The starting design is a 64-residue helical minibinder that lays its second helix across a group of loops on the target, a histidine phosphatase family protein from Gammaproteobacteria. All structures and binding changes here come from prediction, with no lab measurement.

Target: MTQRLMLLRHAKAVTWEPGCDDFSRVLAEKGQRHMQKLAAWMTDNVAVPERVLCSTAARTVETLAPLLRAWGDDAPAVSYLDSLYHASTGQIHHLATEALAGADSALLVGHNPGFESLSLGLMSDADYRRHQRMATGTLGVFDFAAGFDGGEHDGRLAHWVTRKDL

Starting design: RDRELERVADEYSAEAIAYLDAIFEEMDDAEDPSEQQRIIEKYAEDAKDNPEFREVLEIYLRRR

The predicted pose of the binder on its target:
């Protein structure tokens, strides 16, 4: 049975500075415009996920908001999880496994380096040769024909959508 | 794949991980080599009294 995992790194945020409250950094205007375009693209190209998990950081919440608005009444309930804030690759993998237990699709919204590391680790060698970075606002959509089993990272990359593709 | 990055969130403080994420974010938009170098120098200066920041910066630099 096919399961779909969607991984979204937050869009461009206001610049980090030493001593700033990283948790509360909001999207920059460029990131806001990016998410309007990505939301429109997702409405036309991917089904609404059954489960959504989102880091509690301001920039991830703001990244998700245009998607929720585009989905309207079809939007699933969102789990806002502190554990996704700068989560390790292993923690993200664990949360994805739990989100797909009993669901056919899930979207997770979070941060690098963990999101990039998991996404690139799920790629075939051919896809990895084409996609070496997960920039802000990049969506990776992975399909697992035999289900997401946690022990095999053998997903088919259905979409890799960067700002430049929009 | 890059095993050093897989370990960072397990081995370093939340502050060091935020610092590393910020480097990735700023470098995402920097295509000009001199802008890339300016960003690296900025983050190196921010790290000069912070051993953990220096360690994660070195991980980023080995990866580039």
């Amino acid at each position: 049975m096919t399961q779909r995992l969607m991984l979204l790194r937050h869009a461009k945020a206001v610049t980090w500075e030493p001593g700033c409250d990283d948790f509360s950094r909001v999207l920059a205007e460029k990131g806001q415009r990016h998410m309007q375009k990505l939301a429109a693209w997702m409405t036309d190209n991917v089904a609404v996920p059954e489960r959504v998990l989102c880091s509690t950081a301001a920039r991830t919440v703001e990244t998700l908001a245009p998607l929720l608005r585009a989905w309207g009444d079809d939007a699933p309930a969102v789990s806002y999880l502190d554990s996704l804030y700068h989560a390790s690759t292993g923690q993200i993998h664990h949360l994805a496994t739990e989100a797909l237990a009993g669901a056919d699709s899930a979207l997770l919204v979070g941060h690098n380096p963990g999101f990039e590391s998991l996404s690139l680790g799920l790629m075939s060698d051919a896809d990895y040769r084409r996609h070496q970075r997960m920039a802000t606002g990049t969506l990776g959509v992975f399909d697992f024909a035999a289900g997401f089993d946690g022990g095999e990272h053998d997903g088919r990359l259905a979409h890799w959508v960067t700002r430049k593709d929009l | 794949r890059d095993r050093e990055l897989e370990r960072v969130a397990d081995e370093y403080s939340a502050e060091a991980i935020a610092y590393l994420d910020a480097i990735f974010e700023e470098m995402d938009d920097a295509e000009d080599p001199s802008e890339q170098q300016r960003i690296i120098e900025k983050y190196a200066e921010d790290a000069k009294d912070n051993p953990e920041f220096r360690e994660v910066l070195e991980i980023y630099l080995r990866r580039r």

The binder's Asp21, Glu25, Asp28 and Asp29 face a basic patch made of the target's Arg9, Lys12, Arg25, Lys30 and Arg59. Nearby, the binder's Tyr19, Ala22 and Tyr43 gather around the target's Trp16. Each step is compared with the reference, meaning the best design so far.

The first step mutates leucine 20 to tyrosine in helix 2, and the calculation is indifferent. The ring rests on the target's Pro113, which leucine only grazes, and helix 1 picks up contacts. However, the binder's Asp21 loses its salt bridge to the target's Arg59, so gains and losses may cancel. Leucine stays.

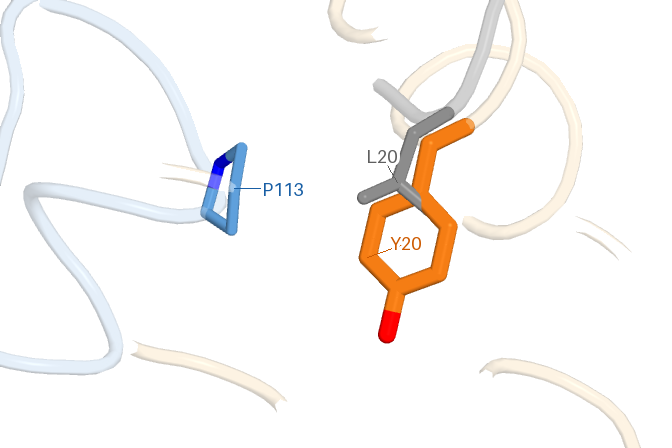
Leucine 20 to tyrosine beside the target's Pro113, with the old side chain gray, the new one orange and target residues blue. The close-ups each come from a single predicted structure, whose polar contacts are dashed; a bond that most other predictions lack is treated as absent in the text.

Glutamate 25 to arginine, also in helix 2, is strongly disfavored by the calculation. Glutamate pairs with the target's Arg25, hydrogen bonds with its Lys12 and Ala13, and lies against Thr136. The variant has no reliable pose to inspect, but a long cation probably suits this basic site poorly.

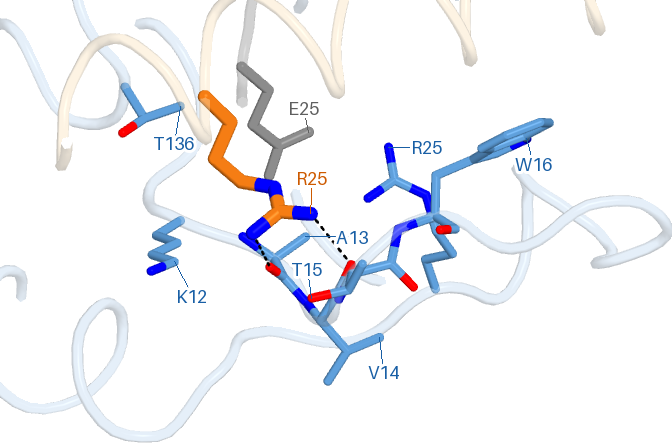
Glutamate 25 to arginine, with target residues including Lys12, Ala13, Arg25 and Thr136.

The next step combines arginine 1 to aspartate with aspartate 28 to serine, and the calculation disfavors the pair. The N-terminal arginine bonds to the backbone of the target's Leu120 and Met123 and pairs with Asp125, whereas aspartate holds no lasting contact. Serine gives up a salt bridge to the target's Arg9 and a hydrogen bond to Thr136. Either loss could be responsible.

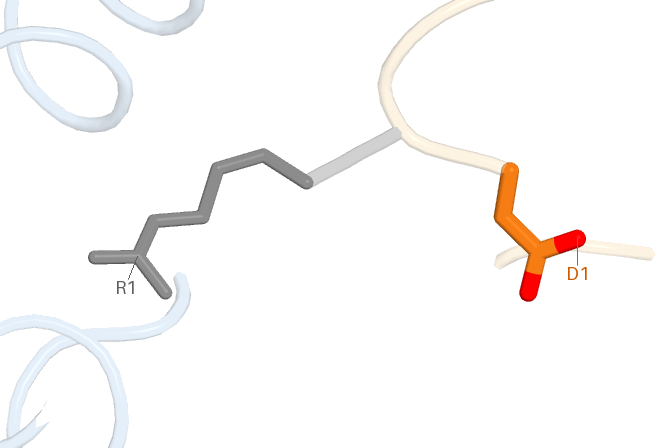
Arginine 1 to aspartate, with the old binder overlaid on the new pose and no target residue near enough to draw.

Glutamate 25 to lysine is heavily disfavored, and again the model cannot place the binder with confidence. Lysine is slimmer than arginine, which suggests that their shared positive charge is a problem beside the target's Lys12 and Arg25.

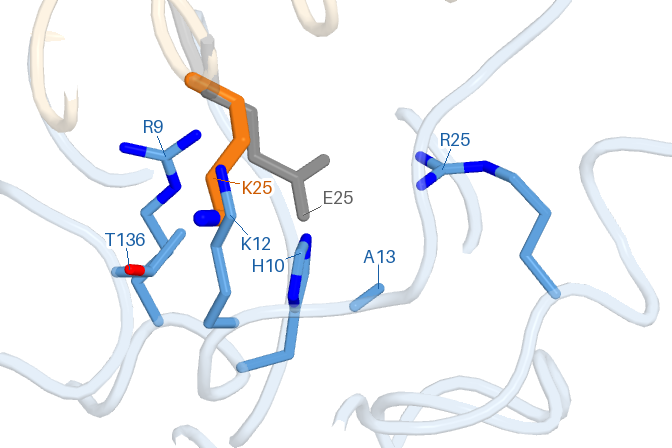
Glutamate 25 to lysine, overlaid on the earlier design's pose near the target's Arg9, Lys12 and Arg25.

With alanine 22 to phenylalanine, the calculation prefers the reference. The ring extends alanine's contact with the target's Trp16 to Thr15 and Arg25, but the binder's Tyr43 loses touch with Trp16. The added bulk may disturb the existing fit around that tryptophan.

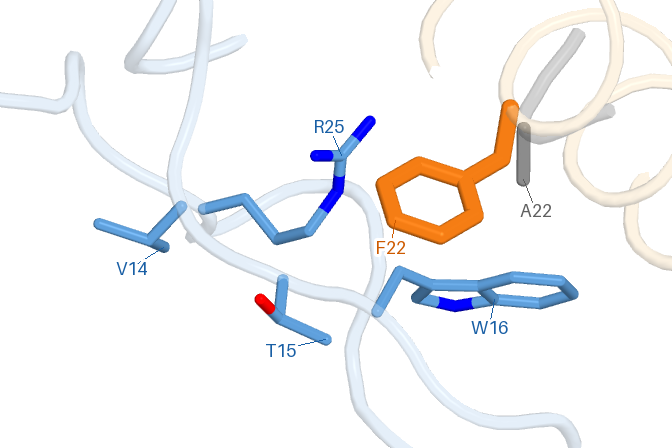
Alanine 22 to phenylalanine among the target's Val14, Thr15, Trp16 and Arg25.

Alanine 14 to proline comes out neutral, so the reference stands. Both residues only brush the target's His86. Proline is often tolerated near the start of a helix, which may explain why it costs so little this early in helix 2.

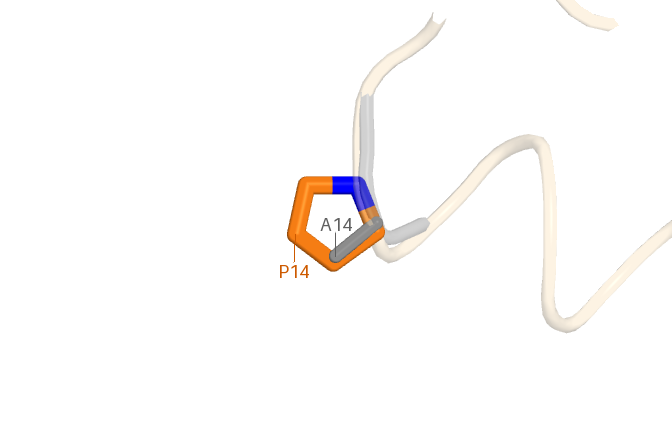
Alanine 14 to proline, with no target residue close enough to show.

Tyrosine 60 to lysine, in helix 4, is disfavored. Neither side chain keeps a steady hold on the target, so the contacts don't explain this. Tyrosine might help support the binder's own fold.

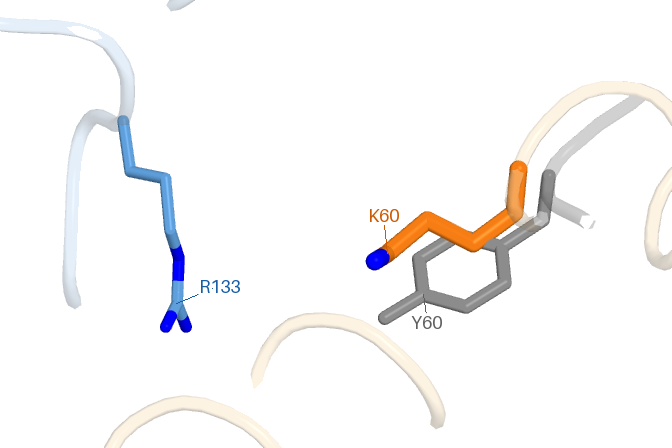
Tyrosine 60 to lysine, shown with the target's Arg133.

The calculation strongly disfavors glutamate 25 to proline, which yields no trustworthy pose. Proline cannot reproduce glutamate's polar reach toward the target's Lys12 and Ala13, and this far into a helix it probably distorts the backbone too.

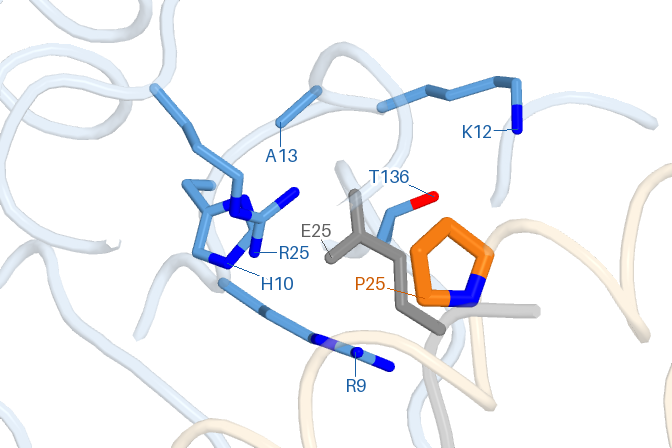
Glutamate 25 to proline near the target's Lys12, Ala13, Arg25 and Thr136.

Arginine 1 to tryptophan together with tyrosine 43 to tryptophan is disfavored. The binder's Trp1 abandons arginine's hydrogen bonds and salt bridge, settling against the target's Thr89, His93 and Leu118. Trp43, in helix 3, meets the target's Trp16 as tyrosine does. The lost polar anchor is a plausible cause, though neither mutation is tested alone.

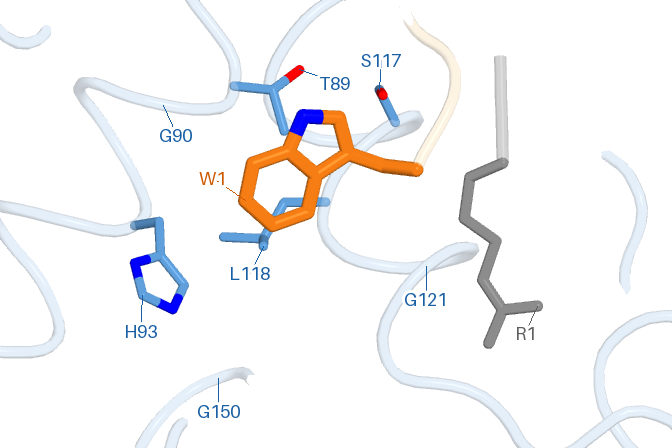
Arginine 1 to tryptophan near the target's Thr89, His93 and Leu118, with the old binder overlaid on the new pose.

Alanine 14 to leucine is favored by the calculation and becomes the reference. Leucine itself only skims the target's Tyr85 and His86. Elsewhere, the binder's Ala18 and Asp21 now lean on His86, and its Phe24 reaches the target's Arg133. The benefit may come from how helix 2 seats as a whole.

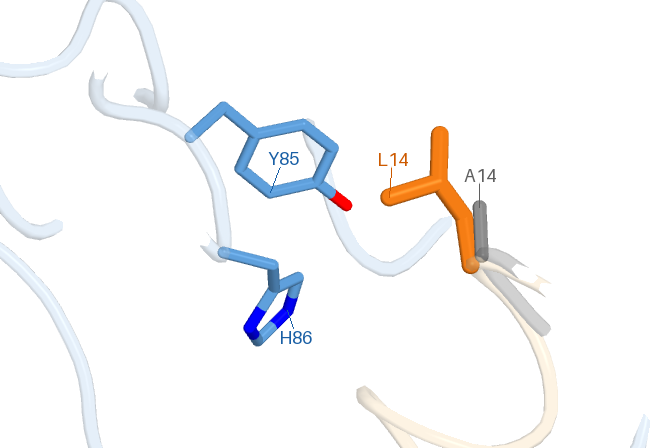
Alanine 14 to leucine beside the target's Tyr85 and His86.

Alanine 9 to threonine, in helix 1, makes no real difference and is not kept. Threonine adds the target's Ala87 and Pro113 to the existing contact with Ser88. There seems to be room here, but little reward for filling it.

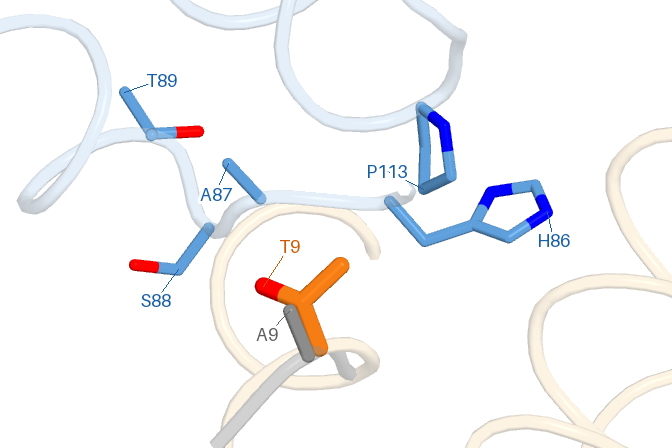
Alanine 9 to threonine near the target's Ala87, Ser88 and Pro113.

Changing aspartate 29 to alanine is disfavored. Salt bridges to the target's Lys12 and Lys30 disappear, as do the hydrogen bonds from the binder's Glu25 to Lys12 and from its Asp28 to the target's Thr136. This carboxylate appears to hold the end of helix 2 against the basic patch.

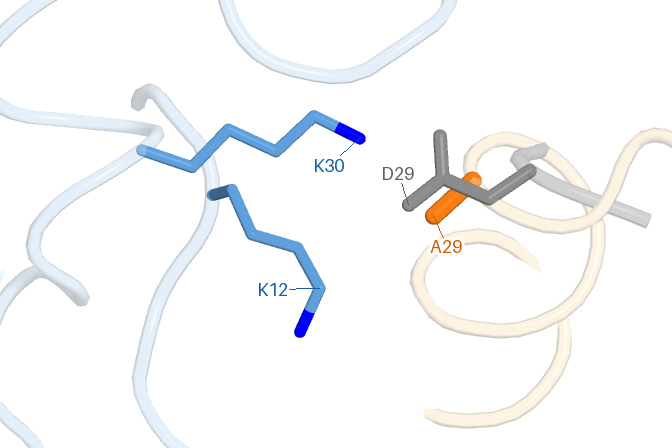
Aspartate 29 to alanine, with the target's Lys12 and Lys30.

The calculation favors glutamate 25 to glutamine, which joins Leu14 in the reference. Glutamine loses the salt bridge to the target's Arg25 and the hydrogen bond to Lys12, but still bonds to the Ala13 backbone and fits against Lys12 and Thr136. The binder's Asp21 also gains hydrogen bonds to the target's Arg9 and His10. Given the arginine, lysine and proline results, position 25 seems to need a polar side chain of about this size that is not positive. A negative charge looks dispensable.

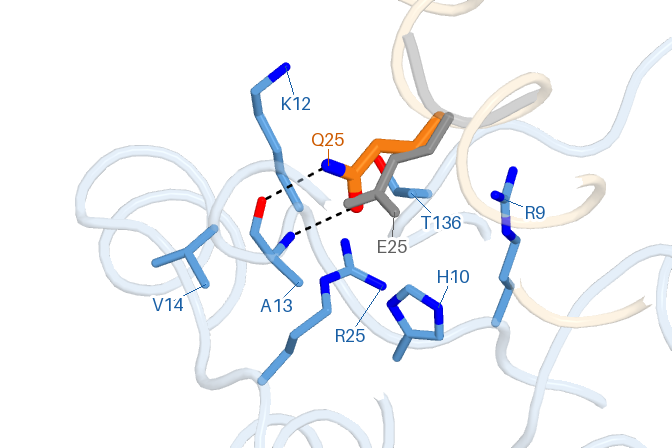
Glutamate 25 to glutamine among target residues including Lys12, Ala13, Arg25 and Thr136.

Arginine 63 to tyrosine, in helix 4, is favored and carried forward. Arginine forms a salt bridge with the target's Glu116, but in the starting design it also sits near the like-charged Arg133. Tyrosine hydrogen bonds to Glu116 and lies against both residues. A neutral ring plausibly suits this mixed-charge spot better.

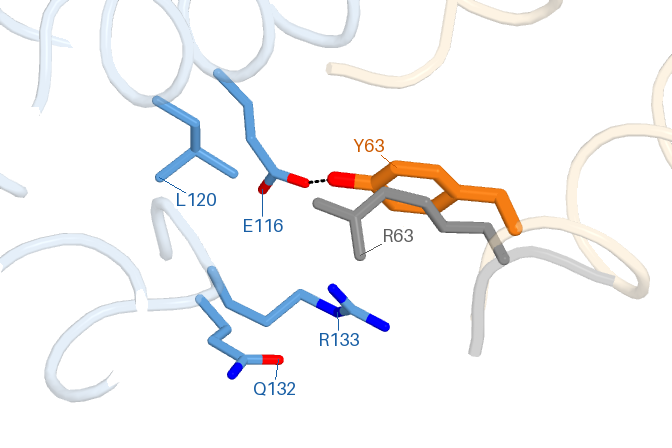
Arginine 63 to tyrosine near the target's Glu116 and Arg133.

Glutamate 4 to proline plus phenylalanine 24 to methionine is favored by the calculation, and both enter the reference. Position 4 has no stable target contact either way. Methionine keeps phenylalanine's contacts with the target's Asn112 and Pro113 but drops Glu116, as does the binder's Tyr63. Meanwhile, the binder's Arg3 reaches the target's Ser117 and Gly121. Proline may redirect the N-terminus, or flexible methionine may fit better, and this step cannot separate the two.

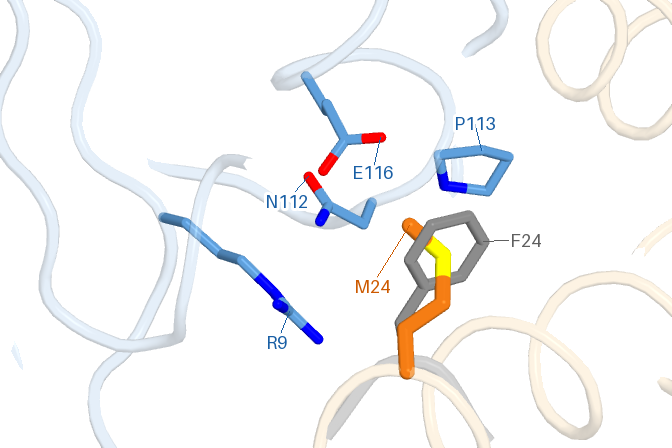
Phenylalanine 24 to methionine, with the target's Arg9, Asn112, Pro113 and Glu116.

Pairing isoleucine 17 to leucine with alanine 22 to glutamine is disfavored, and neither is kept. Leucine meets the target's His86 just as isoleucine does, and glutamine adds hydrogen bonds to the target's Trp16 backbone and Arg25. Yet the binder's Ala18 leaves His86, and its Arg3 lets go of the target's Ser117. This echoes the phenylalanine result at 22, although position 17 could share the blame.

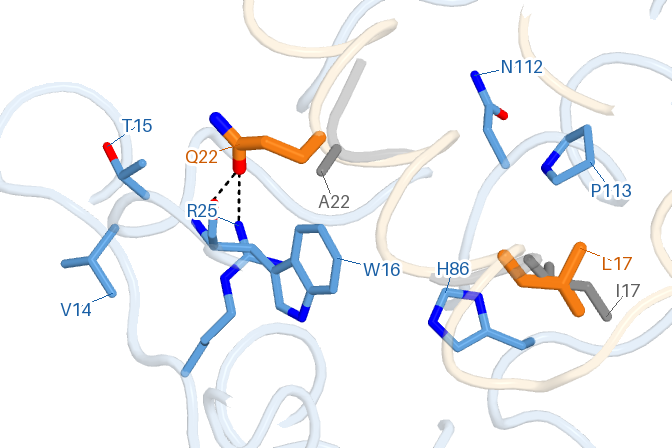
Alanine 22 to glutamine and isoleucine 17 to leucine, with target residues including Trp16, Arg25 and His86.

The best design therefore carries Pro4, Leu14, Met24, Gln25 and Tyr63. The calculation strongly favors it over the start and gives it a confident interface.

Final design: RDRPLERVADEYSLEAIAYLDAIMQEMDDAEDPSEQQRIIEKYAEDAKDNPEFREVLEIYLRYR

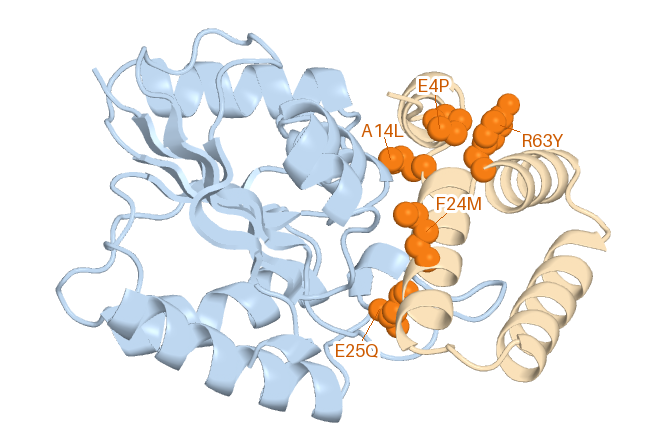
The final complex, with the target pale blue, the binder pale orange and the side chains changed from the start as orange spheres.

Against this target, the predictions favor a helix 2 that presents acids to the basic patch: Asp21 to the target's Arg9 and Arg59, Asp28 to Arg9, and Asp29 to Lys12 and Lys30. Only Asp29 is tested on its own. Between these acids, binder position 25 does best as glutamine, bonded to the target's Ala13 backbone.

Around that core, the predictions favor a small Ala22 with Tyr19 and Tyr43 at the target's Trp16, leucine at 14 near its His86, and tyrosine at 63 near its Arg133. The binder's Arg1 at the target's Asp125 and its Met24 against Pro113 also look useful, though that evidence comes from paired mutations.

The predictions argue most strongly against a positive charge or proline at binder position 25, and also against a bulky ring at 22, alanine at 29 and lysine at 60. Extra contacts alone are a poor guide, since several mutations add them without improving predicted binding.